# Fitting a nanobody to a bacterial cytoplasmic protein

The starting design is a 125-residue nanobody: QVQLVESGGGSVQAGGSLRLSCAASGNTSSLYFMGWFRQGPGKEREGVASILTRSGNTYYTDSVKGRFTISQDNAKNTIYLQMNSLKPEDTAMYFCAGVSNYIPYVIRPSAYAYWGRGTQVTVSS

Its target is a bacterial cytoplasmic protein, or one domain of it: MSPETKDQKIKVVSYSGYRGEEIPRSLIIDGKKINVVEIIKTWIEEDLMTRKVRRAFYLKGSDGLKHTIYYNENSMEWFYKIKI

The two are predicted to dock like this:
């Protein structure tokens, strides 16, 4: 039902931006580290059913692939967005 | 490095069921995603279902949701596709595939590196 039940919880090494926002520096997925080379796009998402708000990042990793991750500010957890 | 062998295909009348198996061998601990793909006559290969092996999370194309179930038995390095309520449009060669890295689009054929030879599923009216 919730997108987060299908997405994978991941660890992210982040830093605080000028306004205190969490900005990802690297992703750690199943023990593998992927450095963030470029943040291509950021946006805020709201789940209409739960009203949860999350900050999403579309980024290029050191693996040469583009990834979408998001930060749930309520749980302080990071997730990898799995797409079909 | 990784070999995939499908089995369980066959012919069945519409409304019937089949269960496909895909046995993996070789460096199987490196696989992150495994999945089922299919190709009908004159069509492009398309994703059916996939599984993230470490979490067990499953993903499906819309046309099979509620009818097909992907599952795994990690002790046997095997994934399955239970296909229920089969329709003639499900007729295709079914392929098992795997990949050793995280991928953003989990049922796209181009994301997968290892492929089996396929097993035929034929659903008659």
């Amino acid at each position: 039902m919730s997108p987060e039940t299908k997405d994978q919880k991941i660890k992210v090494v982040s830093y605080s931006g000028y306004r205190g926002e969490e900005i990802p520096r690297s992703l750690i997925i199943d023990g593998k580290k992927i450095n963030v080379v470029e943040i291509i796009k950021t946006w805020i998402e709201e789940d209409l059913m739960t009203r949860k708000v999350r900050r999403a990042f579309y980024l290029k990793g050191s693996d040469g692939l583009k990834h979408t991750i998001y930060y749930n500010e309520n749980s302080m957890e990071w997730f990898y967005k799995i797409k079909i | 490095q990784v070999q995939l062998v499908e089995s369980g295909g066959g012919s069945v009348q519409a409304g019937g069921s089949l269960r496909l198996s895909c046995a993996a061998s070789g460096n199987t601990s490196s696989l992150y995603f495994m999945g089922w793909f299919r190709q009908g006559p004159g069509k492009e290969r398309e994703g059916v279902a996939s599984i993230l092996t470490r979490s067990g999370n499953t993903y499906y194309t819309d046309s099979v949701k509620g009818r097909f179930t992907i599952s795994q038995d990690n002790a046997k390095n095997t994934i399955y596709l239970q296909m229920n309520s089969l329709k003639p449009e499900d007729t295709a060669m079914y392929f098992c595939a795997g990949v050793s890295n995280y991928i953003p689009y989990v049922i796209r054929p181009s994301a997968y590196a290892y492929w089996g030879r396929g097993t035929q599923v034929t659903v008659s009216s």

The binder's CDR3 loop pairs backbone to backbone with target Lys83 and covers a largely hydrophobic patch of Ile29, Tyr80, Ile82 and Ile84. CDR2 reaches this patch and target Lys6 and Asp30, while CDR1 meets target Lys32. Numbering is sequential along each chain, without an antibody scheme.

All structures and binding outcomes here are computed, not measured. Each mutant is compared with the parent, the best design so far, which only an improvement replaces.

## The target strand and its flanks

Binder Arg54 forms a salt bridge with target Asp30, and binder Tyr102 covers the patch and hydrogen-bonds to target Gln8. Is binding preserved with R54L and Y102K?

Prediction: No, it's reduced. The mutant cannot be placed reliably, but lysine probably suits the hydrophobic patch poorly.

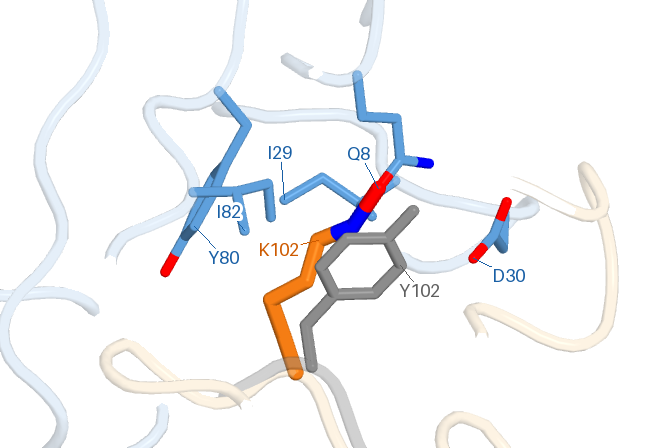
Y102K, with the old side chain gray, the new one orange, and target Ile29, Tyr80 and Ile82 blue. Only one of the repeated predictions is pictured each time, with dashes for its possible hydrogen bonds; some don't hold up in repeat predictions, and the text doesn't count them.

Binder Tyr32 and, faintly, Ser100 meet target Lys32, while binder Tyr105 and Val106 lie against target Lys83 and Ile82, respectively. How would you characterise Y32H, S100G, Y105S and V106W together?

Prediction: Impaired binding. The pose is uncertain, though tryptophan may disturb the backbone pairing at 106.

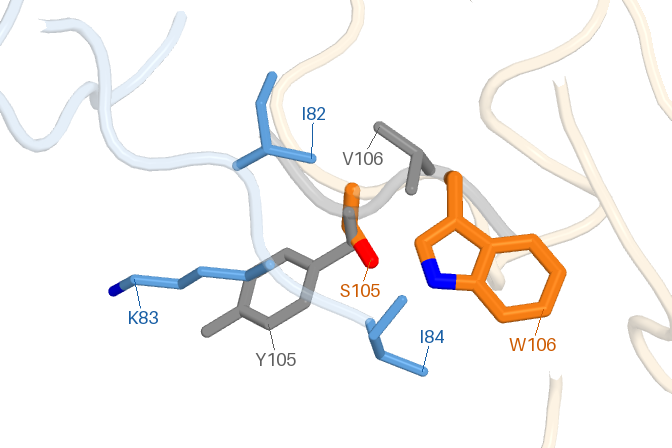
Y105S and V106W overlaid on the parent's pose, beside target Ile82 and Lys83.

Binder Val106 pairs with target Lys83, whereas binder Val99 and Arg108 lack steady contacts. What do V99T, V106I and R108D do to affinity?

Prediction: They lower it. New contacts are unresolved. Position 106 may be selective about shape, or the charge reversal may matter.

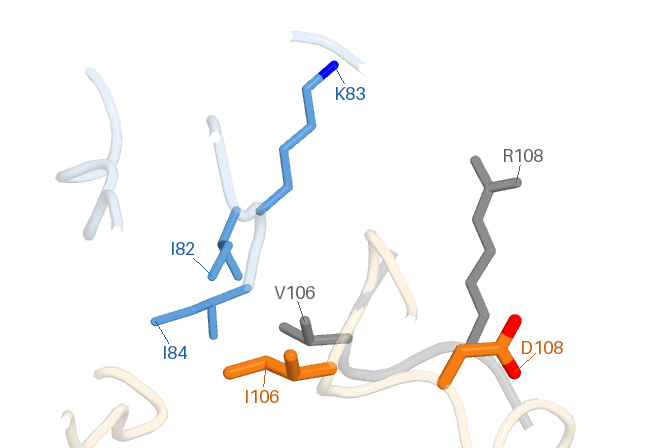
V106I and R108D with target Ile82, Lys83 and Ile84.

Binder Arg54 engages target Asp30, and binder Asn57 grazes target Thr5 and Lys6. Would R54H with N57K be a step backward?

Prediction: Yes, binding worsens. No dependable pose emerges. Histidine may lack arginine's reach, and lysine could repel target Lys6.

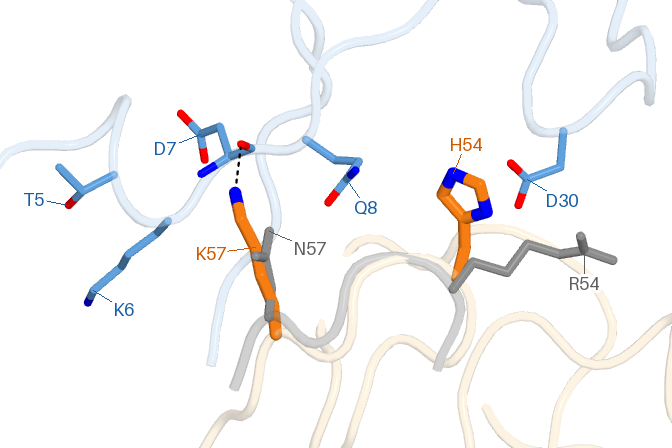
N57K and R54H with target Thr5, Lys6 and Asp30.

Binder Asn57 brushes target Thr5 and Lys6, and binder Tyr105 rests on target Lys83. Which label fits N57G with Y105I: beneficial, detrimental or neutral?

Prediction: Detrimental. The geometry is unclear, but glycine might loosen CDR2.

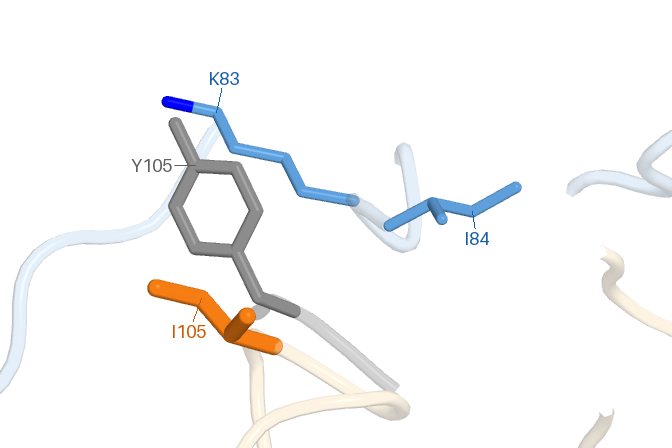
Y105I beside target Lys83 and Ile84.

Binder Phe33 and Thr58 only skim target Ile82 and Lys6, respectively. Say we introduce F33I and T58R: gain, loss or no real change?

Prediction: No real change, so the parent stays. Such marginal contacts may matter little, although this mutant's placement is doubtful.

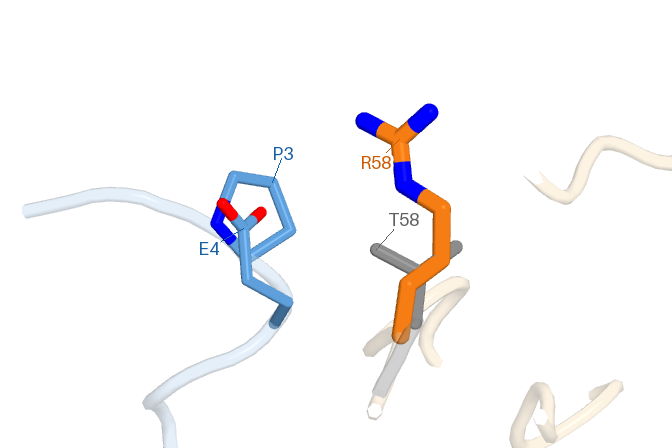
T58R with target Pro3 and Glu4.

## Around the hydrophobic patch

Binder Ile103 grazes target Tyr80, and binder Ile107 leans on target Ile84. Is binding preserved with I103F and I107T?

Prediction: No, it's reduced. Without a trustworthy pose, one guess is that small, polar threonine covers target Ile84 poorly.

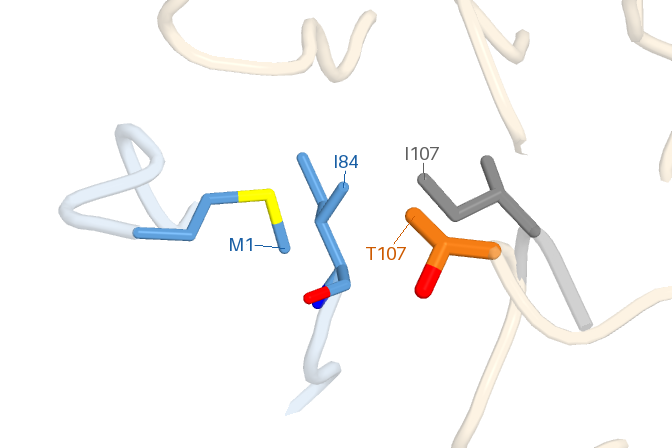
I107T with target Met1 and Ile84.

Binder Thr58 skims target Lys6, while binder Pro104 and Val106 hydrogen-bond to the backbone of target Lys83. How would you characterise T58W, P104F and V106E together?

Prediction: Impaired binding. Contacts cannot be assigned, but losing proline may relax the loop, and glutamate would bring charge to a nonpolar surface.

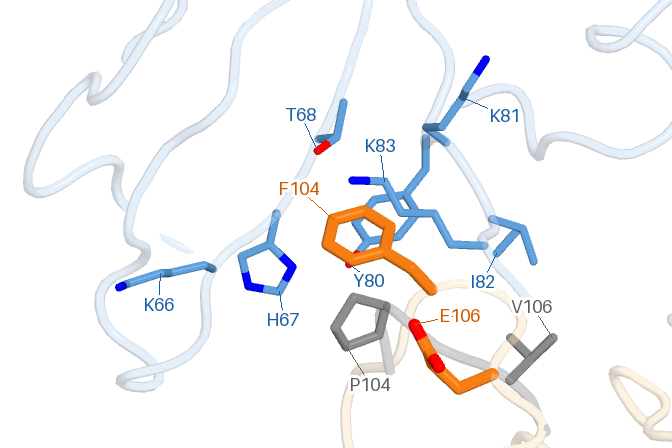
P104F and V106E overlaid on the parent's pose, near target Tyr80, Ile82 and Lys83.

Binder Leu52 brushes target Gln8, binder Tyr102 covers the patch, and binder Pro104 pairs with target Lys83. What do L52V, Y102N and P104S do to affinity?

Prediction: They lower it. The pose is unsettled, and losing both an aromatic ring and proline's rigidity is a plausible cause.

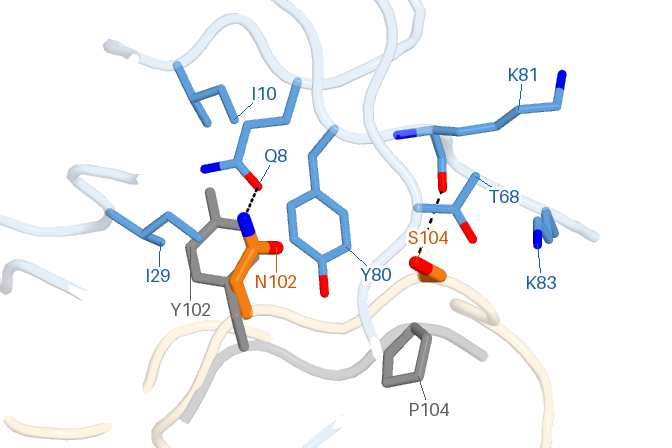
Y102N and P104S with target Gln8, Ile29, Tyr80 and Lys83.

Binder Tyr59 hydrogen-bonds to target Lys6's backbone and contacts target Ile82 and Ile84. Binder Leu52 grazes target Gln8, and binder Val106 meets target Ile82. Is combining L52K, Y59W and V106Q beneficial, detrimental or neutral?

Prediction: Detrimental. No clear arrangement emerges, but bulkier tryptophan and polar glutamine could both upset packing around target Ile82.

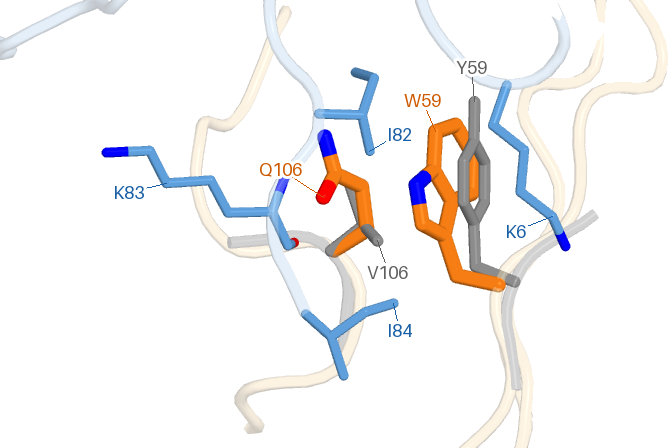
Y59W and V106Q overlaid on the parent's pose, near target Lys6, Ile82 and Ile84.

Binder Tyr32 meets target Lys32, while binder Tyr102, Val106 and, faintly, Phe33 touch the patch. Which label fits Y32K, F33V, Y102W and V106A: beneficial, detrimental or neutral?

Prediction: Detrimental. Placement is unreliable. Lysine may repel target Lys32, tryptophan may crowd the patch, and alanine may leave a gap.

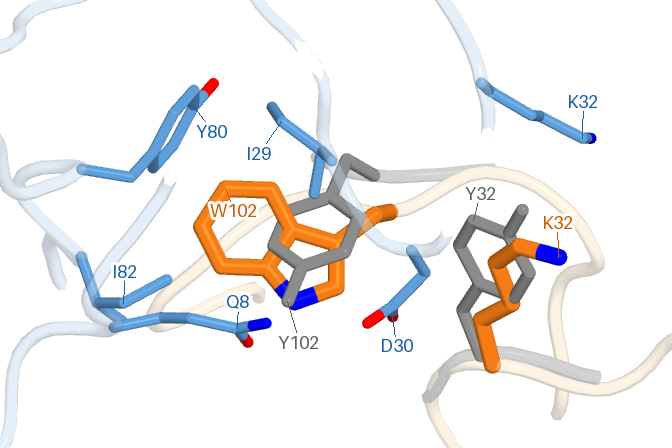
Y102W and Y32K overlaid on the parent's pose, near target Ile29, Lys32 and Tyr80.

Binder Tyr102 covers the patch and bonds to target Gln8. Binder Tyr105 and Ile107 meet target Lys83 and Ile84, respectively, and binder Ser110 has no steady partner. Say we introduce Y102F, Y105S, I107L and S110G: gain, loss or no real change?

Prediction: Gain, and this mutant becomes the parent. Phe102 keeps the patch but lets go of target Gln8, Leu107 still meets target Ile84, Ser105 only grazes target Lys83, and Gly110 stays clear. Binder Tyr32 gains contact with target Asp30. A purely nonpolar ring may suit the patch, though no mutation is tested alone.

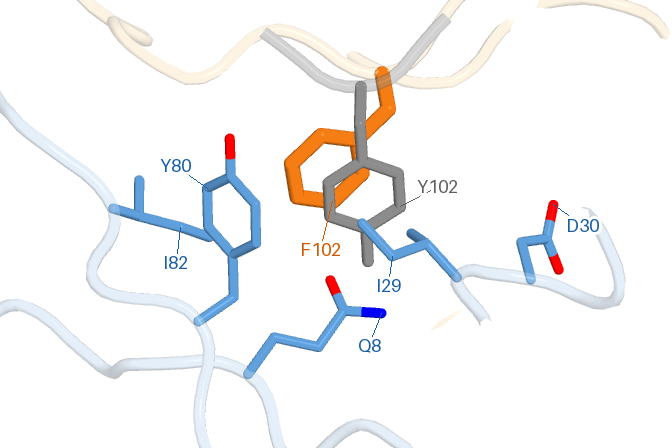
Y102F with target Gln8, Ile29, Tyr80 and Ile82.

## The rim near target Asp30 and Lys32

Binder Tyr32 and Arg54 both contact target Asp30, and binder Phe102 covers the patch. Is binding preserved with Y32F, R54F and F102Y?

Prediction: No, it's greatly reduced. The pose is indeterminate. Removing polar partners from target Asp30 may hurt, as may restoring the hydroxyl at 102.

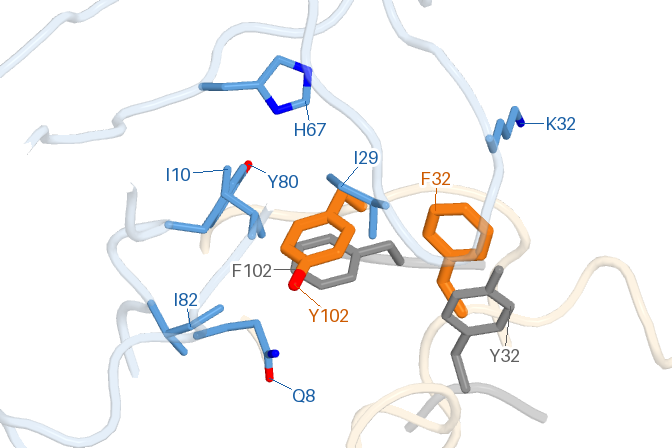
F102Y and Y32F with target Ile29, Lys32 and Tyr80.

Binder Tyr32 and Arg54 meet target Asp30, while binder Asn57 skims target Lys6 and Asp7. How would you characterise Y32E, R54K and N57E together?

Prediction: Severely impaired binding. Contacts are uncertain, but the glutamates may repel the target's aspartates even though position 54 stays positive.

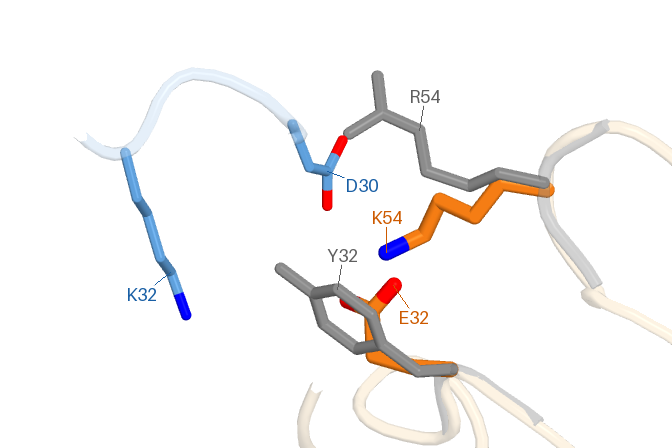
Y32E and R54K overlaid on the parent's pose, near target Asp30 and Lys32.

Binder Leu52 brushes target Gln8, whereas binder Thr28 and Ala111 make no lasting contact. What do T28V, L52A and A111E do to affinity?

Prediction: They raise it greatly, and all three are carried forward. The pose shifts. Ala52 grazes target Asp30, Glu111 grazes target Leu65, and Val28 stays clear. Binder Asn57 now hydrogen-bonds to target Gln8, and binder framework Lys65 forms a salt bridge with target Glu4, despite the nearby negative charge of binder Asp62.

Target Asp30 loses its Arg54 salt bridge and Tyr32 contact with the binder, and binder Pro104 no longer rests on target Tyr80. A smaller residue at 52 may let the binder resettle, but the mutated residues' own contacts do not explain the gain.

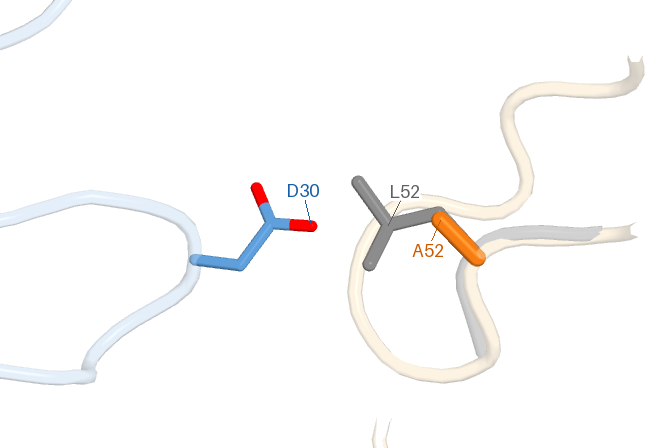
L52A near target Asp30, with the previous binder overlaid on the new pose.

Binder Val99 lacks a steady contact, and binder Ser100 just reaches target Lys32. Would V99T with S100A be a step backward?

Prediction: No, a step forward, giving a new parent. Ala100 makes a backbone hydrogen bond to target Lys32, while Thr99 stays off the interface. Binder Tyr32 regains target Asp30, and binder Asn101 settles against target Leu65, suggesting a subtle loop adjustment. V99T also appears in an earlier losing mutant, so its own contribution is unclear.

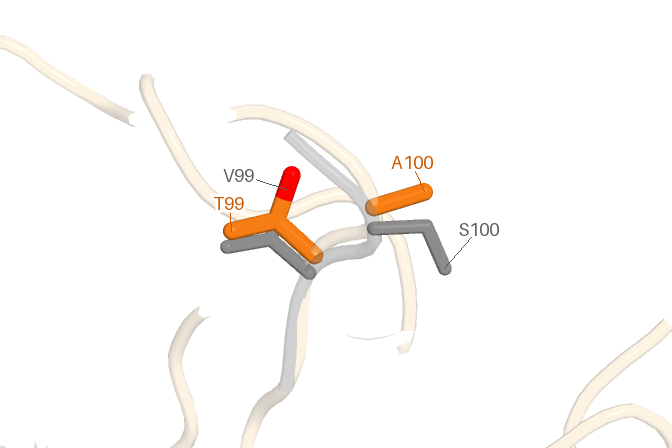
S100A and V99T, with no target residue close enough to draw.

Binder Tyr32 contacts target Asp30 and Lys32, and binder Phe102 spans the patch and target Asp30. Binder Asn101 meets target Leu65, and binder Ile103 skims target Leu65 and Tyr80. Is combining Y32P, N101I, F102I and I103R beneficial, detrimental or neutral?

Prediction: Strongly detrimental. No reliable pose remains, and removing both aromatic rings probably sacrifices broad packing surfaces.

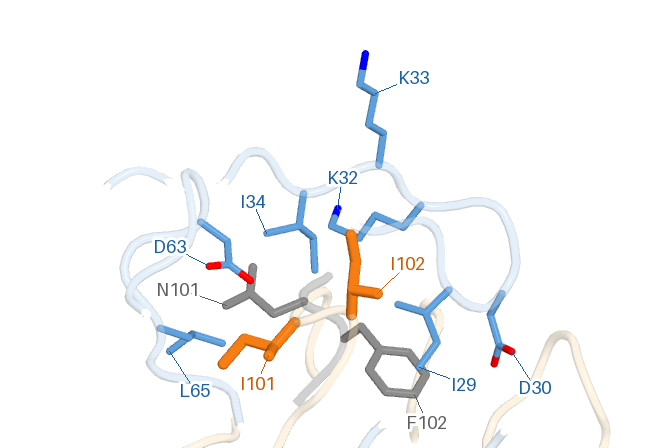
F102I and N101I overlaid on the parent's pose, near target Ile29, Asp30 and Leu65.

## The whole interface

The best design carries T28V, L52A, V99T, S100A, Y102F, Y105S, I107L, S110G and A111E, and is predicted to bind far better than the start.

Final sequence: QVQLVESGGGSVQAGGSLRLSCAASGNVSSLYFMGWFRQGPGKEREGVASIATRSGNTYYTDSVKGRFTISQDNAKNTIYLQMNSLKPEDTAMYFCAGTANFIPSVLRPGEYAYWGRGTQVTVSS

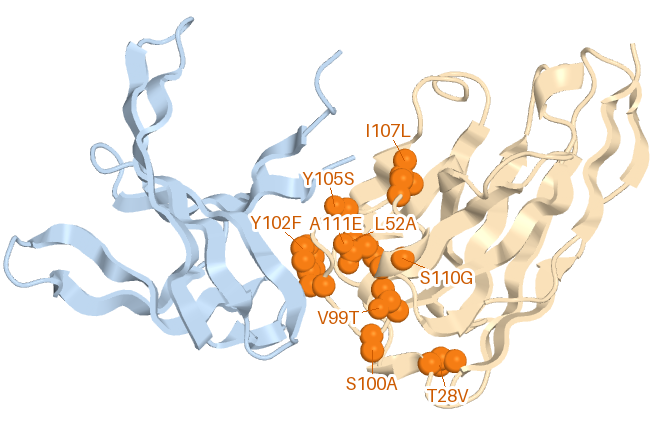
The final complex, with the target pale blue, the binder pale orange and the changed side chains as orange spheres.

The predictions favor a binder that covers the hydrophobic patch with aromatic Phe102 and Tyr59 and aliphatic Val106 and Leu107, while Pro104 and Val106 pair with the backbone of target Lys83. Around this core, they favor small residues at binder positions 52 and 100, with Tyr32, Arg54 and Ser55 facing target Asp30. Binder Asn57 and Lys65 supply polar partners for target Gln8 and Glu4, respectively.

They disfavor nonaromatic residues at 102, acidic residues facing the target's aspartates, and the replacements tried for binder Tyr32, Arg54, Pro104 and Val106, although the Arg54 salt bridge itself appears dispensable. Because every mutant combines mutations, each of these preferences remains an inference.